An antibody Fv against an SDR family oxidoreductase

The target is an SDR family NAD(P)-dependent oxidoreductase from Eubacteriales, possibly a single domain of it: MFPPVHLNEKKLRSKLQEKTILITGASFGIGEKLTYLLADMKIHLILVARTEEKLLTMKREIEKKVAKVSVFQADLRNSEEIKELLKR

The starting Fv, numbered sequentially along each chain, is: VH: QVQLVQSGAEVKKPGSSVKVSCKASGGTFRNSAISWVRQAPGQGLEWMGGIVVILGLKNYAQKFQGRVTITADESTSTAYMELSSLRSEDTAVYYCARREVEVLGFIIILHPDSEIWGQGTTVTVSS VL: QSALTQPASVSASPGQSITISCTGTSSDIGYNFPLSWYQQHPGKAPKLLIFDVSKRPSGVSHRFSGSKSGNTASLTISGLQAEDEADYYCSSDQHDFEYVFGTGTKVTVL

In silico complex, binder last:
């Protein structure tokens, strides 16, 4: 459940405004889509994924708008427990 | 109410290593972003590195890259910072600090207002 | 990499107001970047006073206020009291796990 199915966009934006957040799996799927949805907000997005080049491309695109982006290349493959906890 | 208790003072010789512990009580340890900050005598604060426990995600200041290792043990609710190849310039008080993180699936929200500090660990490097 | 610049010391009498500056660049303070202020008494760990430029954690006196203009952040202490005598640091959070601290300011209460 990422994010909770009942959280609408307006509530999500209100919760995340002016926050620092990490987005895991930011280079694909729902993580990528959410990242672009938040790009027009006053927010600090830390994009975490294994492939740095895609994240840098996203950073360049998003920082033309409002959000500040930091890219963090990380290998999360040794963590099935982390993936399960993140689904919560 | 979270508290951080650090290990006791250490005296080390140049070229050796030190490992400082930071035990958290209260709260949920895996929902922690833990930073390590040091302060040499009469000097300012210097950030060394940190870890987001739930992710095992680590970041080190460039100055310390290659000499510092930060780890966390969820079973004991303890974070560790190890600094190798010690020099006299590494004489300092070493602090851990914790911010709570809020997990919403693949989104992790940091709460800077939750920040608390350990009491500090004095490390003296001398011949 | 680059430290945030603060005055080395500031002093004033009880009851007066002081302002501590913290100067960086457009890429740290001038950009929409989180900024915090810390108080440190001798022999003690730092304590968070201000986060996100101007917000106070629970339990921090309203005598402490923060602001930012251009590449300079400011901490103001109004109604200066003896217990405010301490070192003060700003910090800019470039990544959530990476802080850049200011050079520090010693506040003396005359």
């Amino acid at each position: 459940m990422f994010p909770p199915v009942h959280l609408n966009e307006k509530k999500l934006r209100s919760k995340l405004q002016e926050k620092t957040i990490l987005i895991t799996g930011a280079s694909f799927g729902i993580g990528e889509k959410l990242t672009y949805l938040l790009a027009d907000m006053k927010i600090h997005l830390i994009l975490v994924a294994r492939t740095e080049e895609k994240l840098l491309t996203m950073k360049r695109e998003i920082e033309k708008k409002v959000a500040k982006v930091s890219v963090f290349q990380a290998d999360l493959r040794n963590s099935e427990e982390i993936k399960e906890l993140l689904k919560r | 109410q979270v508290q951080l208790v650090q290990s006791g003072a250490e005296v080390k010789k140049p070229g050796s290593s030190v490992k400082v512990s930071c035990k958290a009580s209260g709260g949920t340890f895996r929902n922690s972003a833990i930073s390590w900050v040091r302060q040499a005598p009469g000097q300012g604060l210097e950030w060394m590195g940190g870890i987001v426990v739930i992710l095992g995600l680590k970041n080190y200041a460039q100055k310390f890259q290659g000499r510092v290792t930060i780890t966390a043990d969820e079973s004991t609710s303890t974070a560790y910072m190890e600094l190798s190849s010690l020099r006299s310039e590494d004489t300092a008080v070493y602090y851990c600090a914790r911010r709570e993180v809020e997990v919403l699936g693949f989104i992790i929200i940091l709460h800077p207002d939750s920040e608390i500090w350990g009491q500090g660990t004095t490390v003296t490097v001398s011949s | 990499q680059s430290a945030l610049t603060q005055p080395a010391s500031v002093s004033a009498s009880p009851g007066q107001s002081i302002t501590i500056s913290c100067t960086g660049t457009s890429s740290d303070i001038g950009y929409n970047f989180p900024l915090s202020w810390y108080q440190q008494h001798p022999g003690k760990a730092p304590k968070l006073l201000i986060f996100d430029v101007s917000k106070r954690p629970s339990g921090v006196s309203h005598r402490f206020s923060g602001s930012k203009s251009g590449n300079t952040a400011s901490l103001t202490i109004s109604g200066l009291q003896a217990e405010d005598e301490a070192d003060y640091y700003c910090s800019s959070d470039q990544h959530d796990f990476e802080y850049v601290f200011g050079t520090g300011t010693k506040v003396t209460v005359l």

The site spans target strand residues T20 to T24, H44 to V48 and K68 to F72, flanked by helices bearing K15, L16 and L34. CDR-H3 pairs its backbone with T20, L22 and T24, while CDR-H2 and CDR-L3 meet F72. All structures here are predicted, and every verdict on binding is computed from them rather than measured.

What happens with VH K58Q in CDR-H2 and VH I109W in CDR-H3? The pair scores far below the starting design. K58 only grazes target F72, whereas I109 rests against target L16, K19 and I21. Tryptophan may be too bulky there, but the variant yields no reliable structure to check.

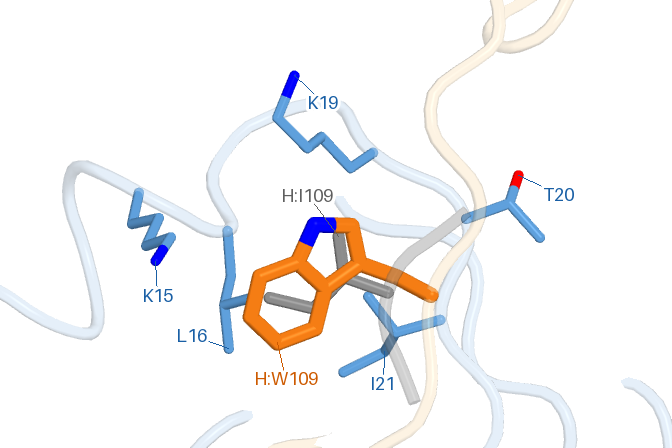
VH I109W beside target L16, K19 and I21, with the old side chain gray, the new one orange and target residues blue. The close-ups each come from a single predicted structure, whose polar contacts are dashed; some don't hold up in repeat predictions, and the text doesn't count them.

How do VH L57R and, in CDR-L1, VL F33I fare? They are predicted to diminish binding sharply, and the start remains the current lead. L57 lies on target V48 and F72, and F33 on target K68. The new arrangement is uncertain, though a charged arginine plausibly suits that hydrophobic patch poorly.

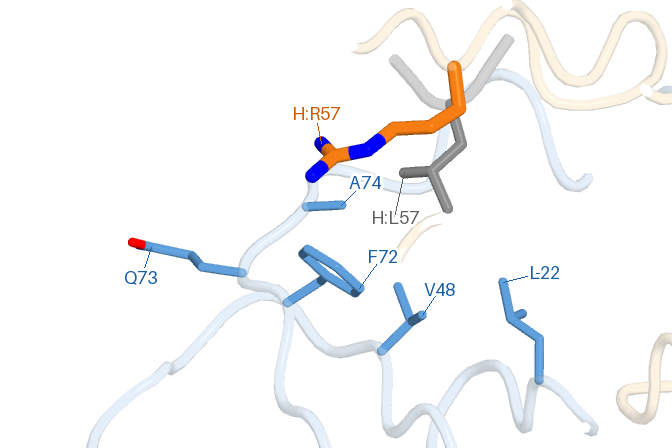
VH L57R with target V48 and F72.

What of VH F106Q with VL H95D in CDR-L3? This is a predicted gain, and both carry forward in the current lead. Q106 gives up phenylalanine's contacts with target F2, I23, I30, G31 and L34, but keeps the hydrogen bonds to target T24 and adds one to its backbone. VL 95 trades contact with target S70 for a salt bridge to K68. Either new polar interaction could be responsible.

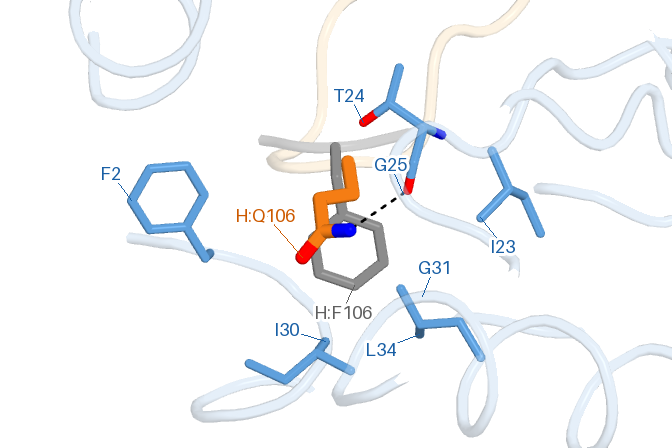
VH F106Q among target I23, T24, I30 and L34.

Do VL Y31D and, in CDR-L2, VL D52E change anything? Predicted binding is about level, so the current lead stays. Y31 loses its hydrogen bonds to the backbone of target V66 and A67, along with its packing on A67 and K68. Position 52 only brushes target E18 either way. The tyrosine's contacts appear dispensable.

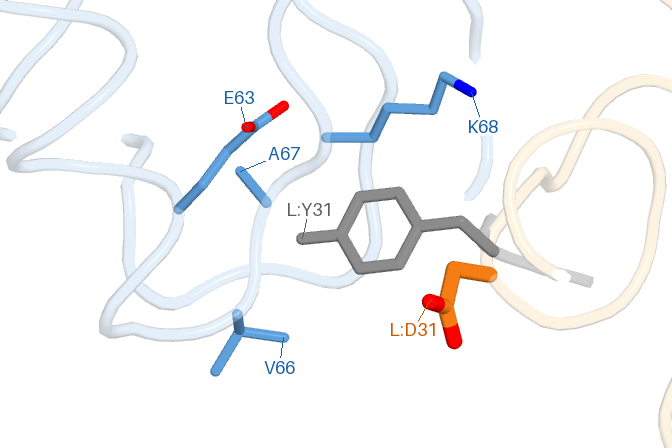
VL Y31D near target V66, A67 and K68.

What follows from VH I107W with VL Y31E? This is expected to be a much weaker binder. W107 keeps isoleucine's contacts with target L16, I21 and L34 and adds L12, I23 and L38, while E31 sheds the tyrosine's contacts. Since aspartate at VL 31 was tolerated, crowding by tryptophan is the likelier cause, despite its extra contacts.

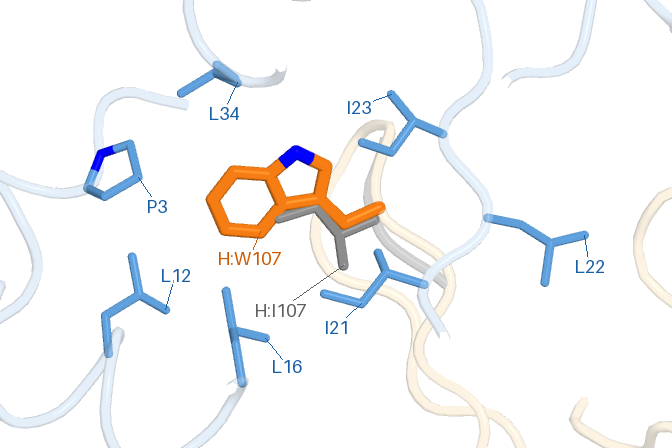
VH I107W among target L12, L16, I21 and L34.

How about VH L104A and VL K55N? The result is a large predicted loss. In the current lead, L104 has no persistent contact and K55 just skims target E18; neither replacement holds a contact. VL F97 leaves target F72, but the contacts hardly explain so large a drop.

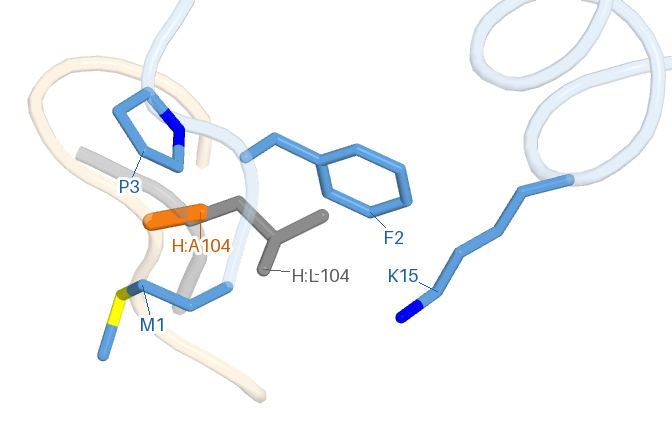
VH L104A near target F2 and K15.

Where do VH L55F and VL F33L leave the design? It scores below the current lead. F55 keeps target T24 and reaches I82 and L86, while VL 33 shifts from target K68 to H44. The salt bridge from VL D95 to K68 disappears, which may outweigh the added packing.

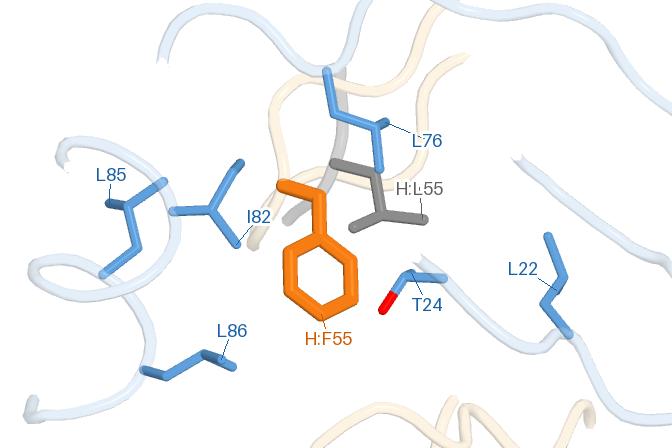
VH L55F with target T24, I82 and L86.

What do VL Q94G and VL D96N do in CDR-L3? They are predicted to boost binding, and both join the current lead. The old residues only graze target S70, and G94 remains marginal. N96, however, settles against target F72, and neighboring VL F97 gains target L22. Added flexibility or the removal of a charge may let the loop fit this hydrophobic surface better.

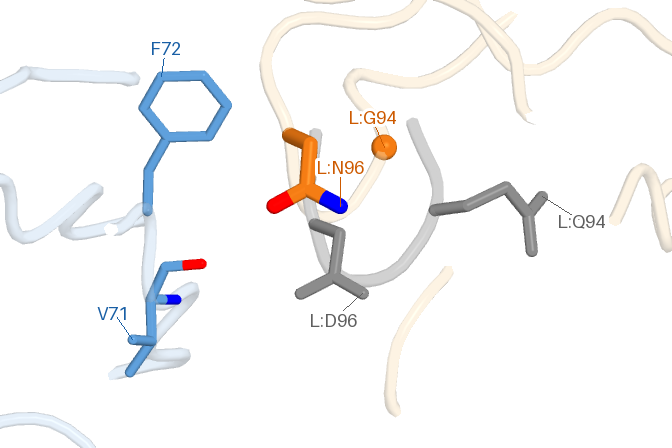
VL D96N and Q94G near target V71 and F72.

How do VH L55N and VH I108V compare? They bring a predicted loss. V108 preserves both the backbone pairing and the packing with target L22. Polar N55, however, gives up leucine's packing on target L22 and T24, making it the more likely culprit.

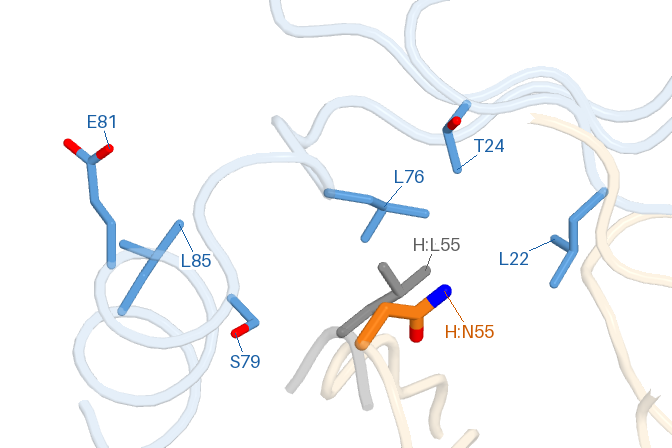
VH L55N beside target L22 and T24.

What comes of VH V52I and VH H111R? Predicted binding is essentially unchanged, and neither is kept. Both original residues lack lasting contacts; I52 merely brushes target L22, and R111 finds no partner. These positions seem peripheral.

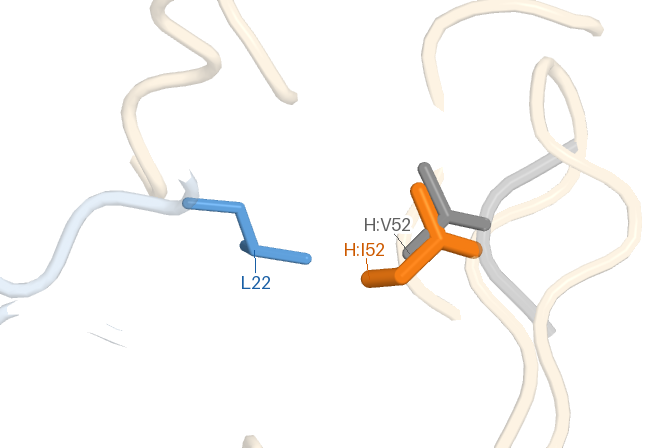
VH V52I near target L22.

And VH V53K with VL F97Q? The design scores far below the current lead. VH 53 has no stable contact in either form. Q97 abandons target L22 and I46 for S70, F72 and a hydrogen bond to the V71 backbone, while VL N96 loses F72. The new bond probably cannot repay the lost hydrophobic packing.

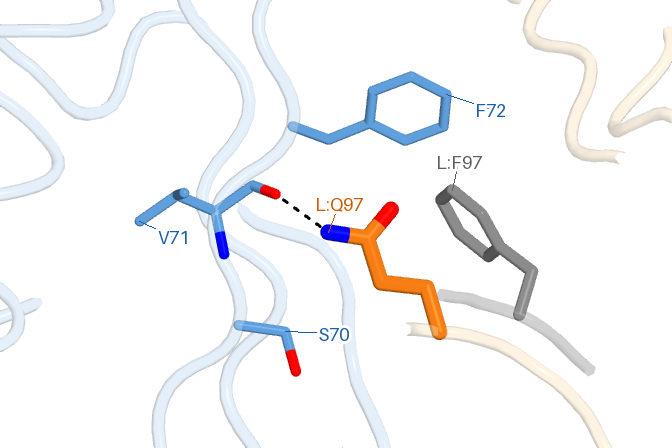
VL F97Q with target S70, V71 and F72, the old binder laid onto the new pose.

What about VH L57F with VL F97N? A weaker binder is expected. F57 adds target L22 and V48 to leucine's contacts with F72 and L76. N97 keeps target I46 and touches F72 but loses L22, and VL N96 again leaves F72. This hints that VL 97 needs its ring, although F57 may share the blame.

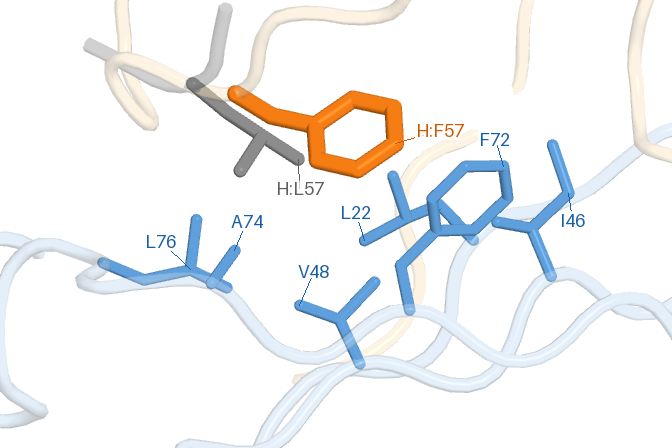
VH L57F among target L22, V48, F72 and L76.

How does the Fv respond to VH L55I and VH G105Y? The pair is predicted to diminish binding. I55 moves off target L22 and T24 onto I82, and Y105 only skims target L86 where glycine had no regular contact. Leucine's shape may matter at 55, or the loop may need glycine's flexibility.

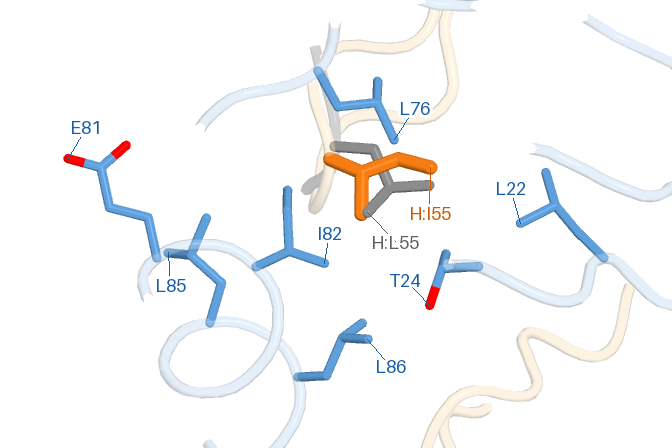
VH L55I with target L22, T24 and I82.

What results from VH V103Y and VH I107V? The predicted loss is large. Y103 reaches target I82 and L86, which valine does not, but V107 retains only target I21, losing L12, L16 and L34. Taken with the tryptophan trial, this suggests that 107 needs a closely matched size.

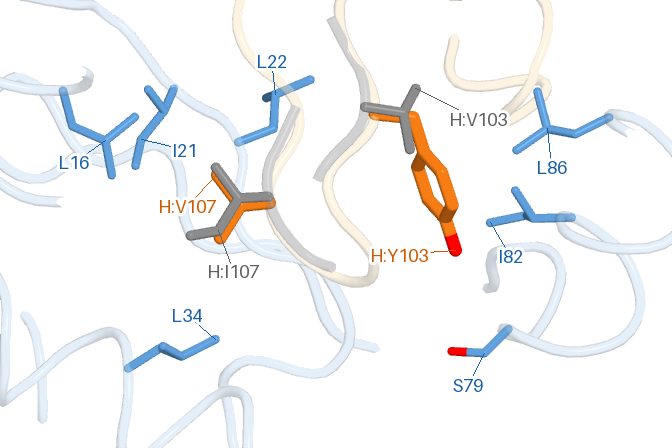
VH I107V and V103Y with target L16, I21, L34, I82 and L86.

Do VH V103P and VL Y31I make a difference? The design scores about even with the current lead, which stands. P103 picks up target L86, while I31 loses the tyrosine's contact with target K68. Both positions may be tolerant, or the effects may cancel.

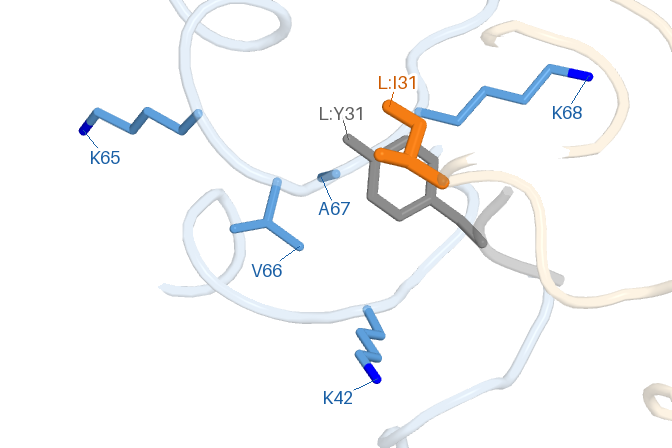
VL Y31I near target K68.

What is the effect of VH E102W with VH Q106H? This is expected to be a far weaker binder. H106 keeps the hydrogen bonds to target T24, adds another and packs against T24, I30 and G31. W102 forfeits the salt bridge to target K15, and VH L104 and I109 also lose K15. The release of that lysine is the more plausible explanation.

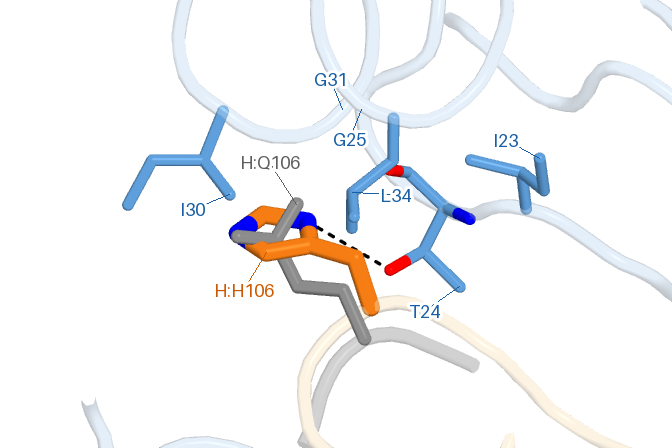
VH Q106H beside target T24, I30 and G31.

How do VL D28P and VL L35I fare in CDR-L1? They score below the current lead. Neither position holds a lasting target contact before or after, so the contacts offer no explanation; an altered loop shape is possible.

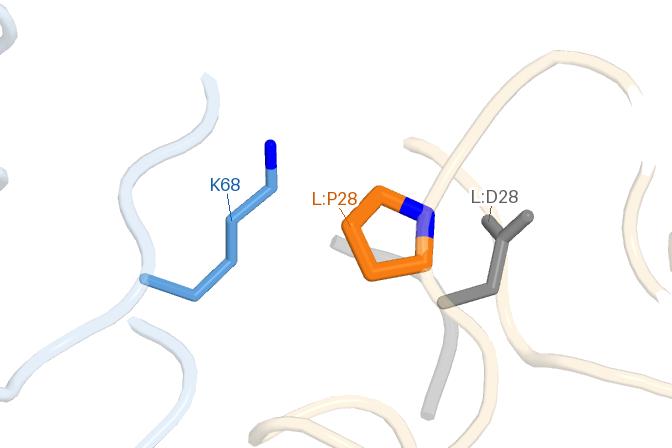
VL D28P near target K68.

What happens with VH I109F and VH L110F? They are predicted to diminish binding. F109 keeps target K15 and L16 but swaps I21 for K19. F110 moves to target L22, losing both the packing and the backbone pairing with T20. Aromatic bulk seems to pry this end of CDR-H3 from the target strand.

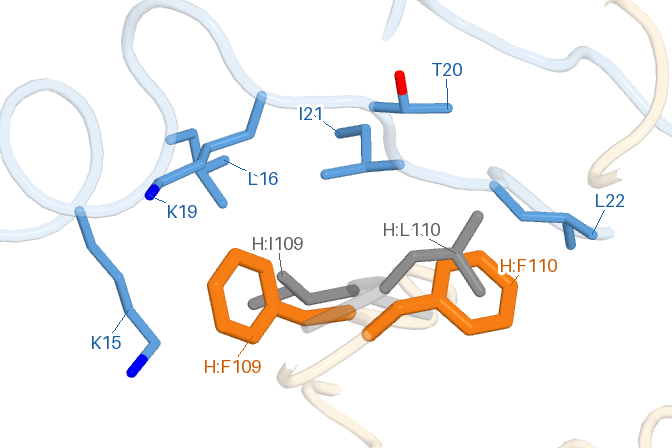
VH I109F and L110F with target L16, K19, T20, I21 and L22.

The best design overall carries VH F106Q and VL Q94G, H95D and D96N. It has a confidently modelled interface and is predicted to bind far better than the start: VH: QVQLVQSGAEVKKPGSSVKVSCKASGGTFRNSAISWVRQAPGQGLEWMGGIVVILGLKNYAQKFQGRVTITADESTSTAYMELSSLRSEDTAVYYCARREVEVLGQIIILHPDSEIWGQGTTVTVSS VL: QSALTQPASVSASPGQSITISCTGTSSDIGYNFPLSWYQQHPGKAPKLLIFDVSKRPSGVSHRFSGSKSGNTASLTISGLQAEDEADYYCSSDGDNFEYVFGTGTKVTVL

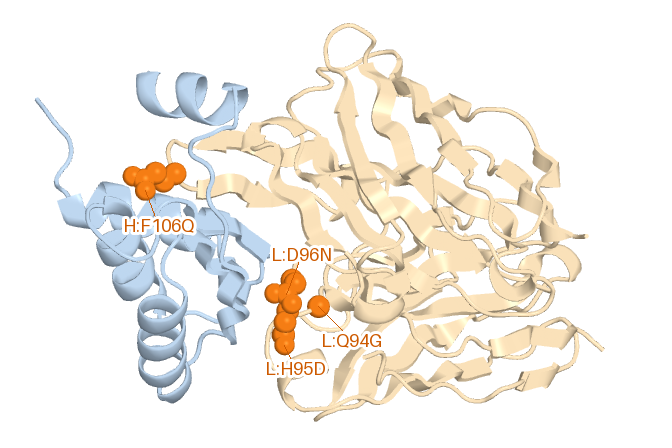
The final complex, with the target pale blue, the binder pale orange and side chains that differ from the start as orange spheres.

The predictions favor a CDR-H3 that pairs along the target strand, with VH Q106 at T24, I108 at L22 and L110 at T20. Medium aliphatic side chains suit VH 107 and 109, facing target L16 and I21, and an acidic VH 102 complements target K15. The surface around target L22, I46 and F72 appears to prefer leucines at VH 55 and 57 and phenylalanine at VL 97. Nearby, the favored CDR-L3 has G94, a D95 that hydrogen bonds to target S70 in the final model, and a neutral N96 against F72.

The predictions disfavor aromatics at VH 107, 109 and 110, valine at VH 107, polar residues at VH 55, VH 57 or VL 97, and loss of the K15 salt bridge. Because replacements came in pairs, each preference is an inference, but additional contacts alone are repeatedly not enough for a predicted gain.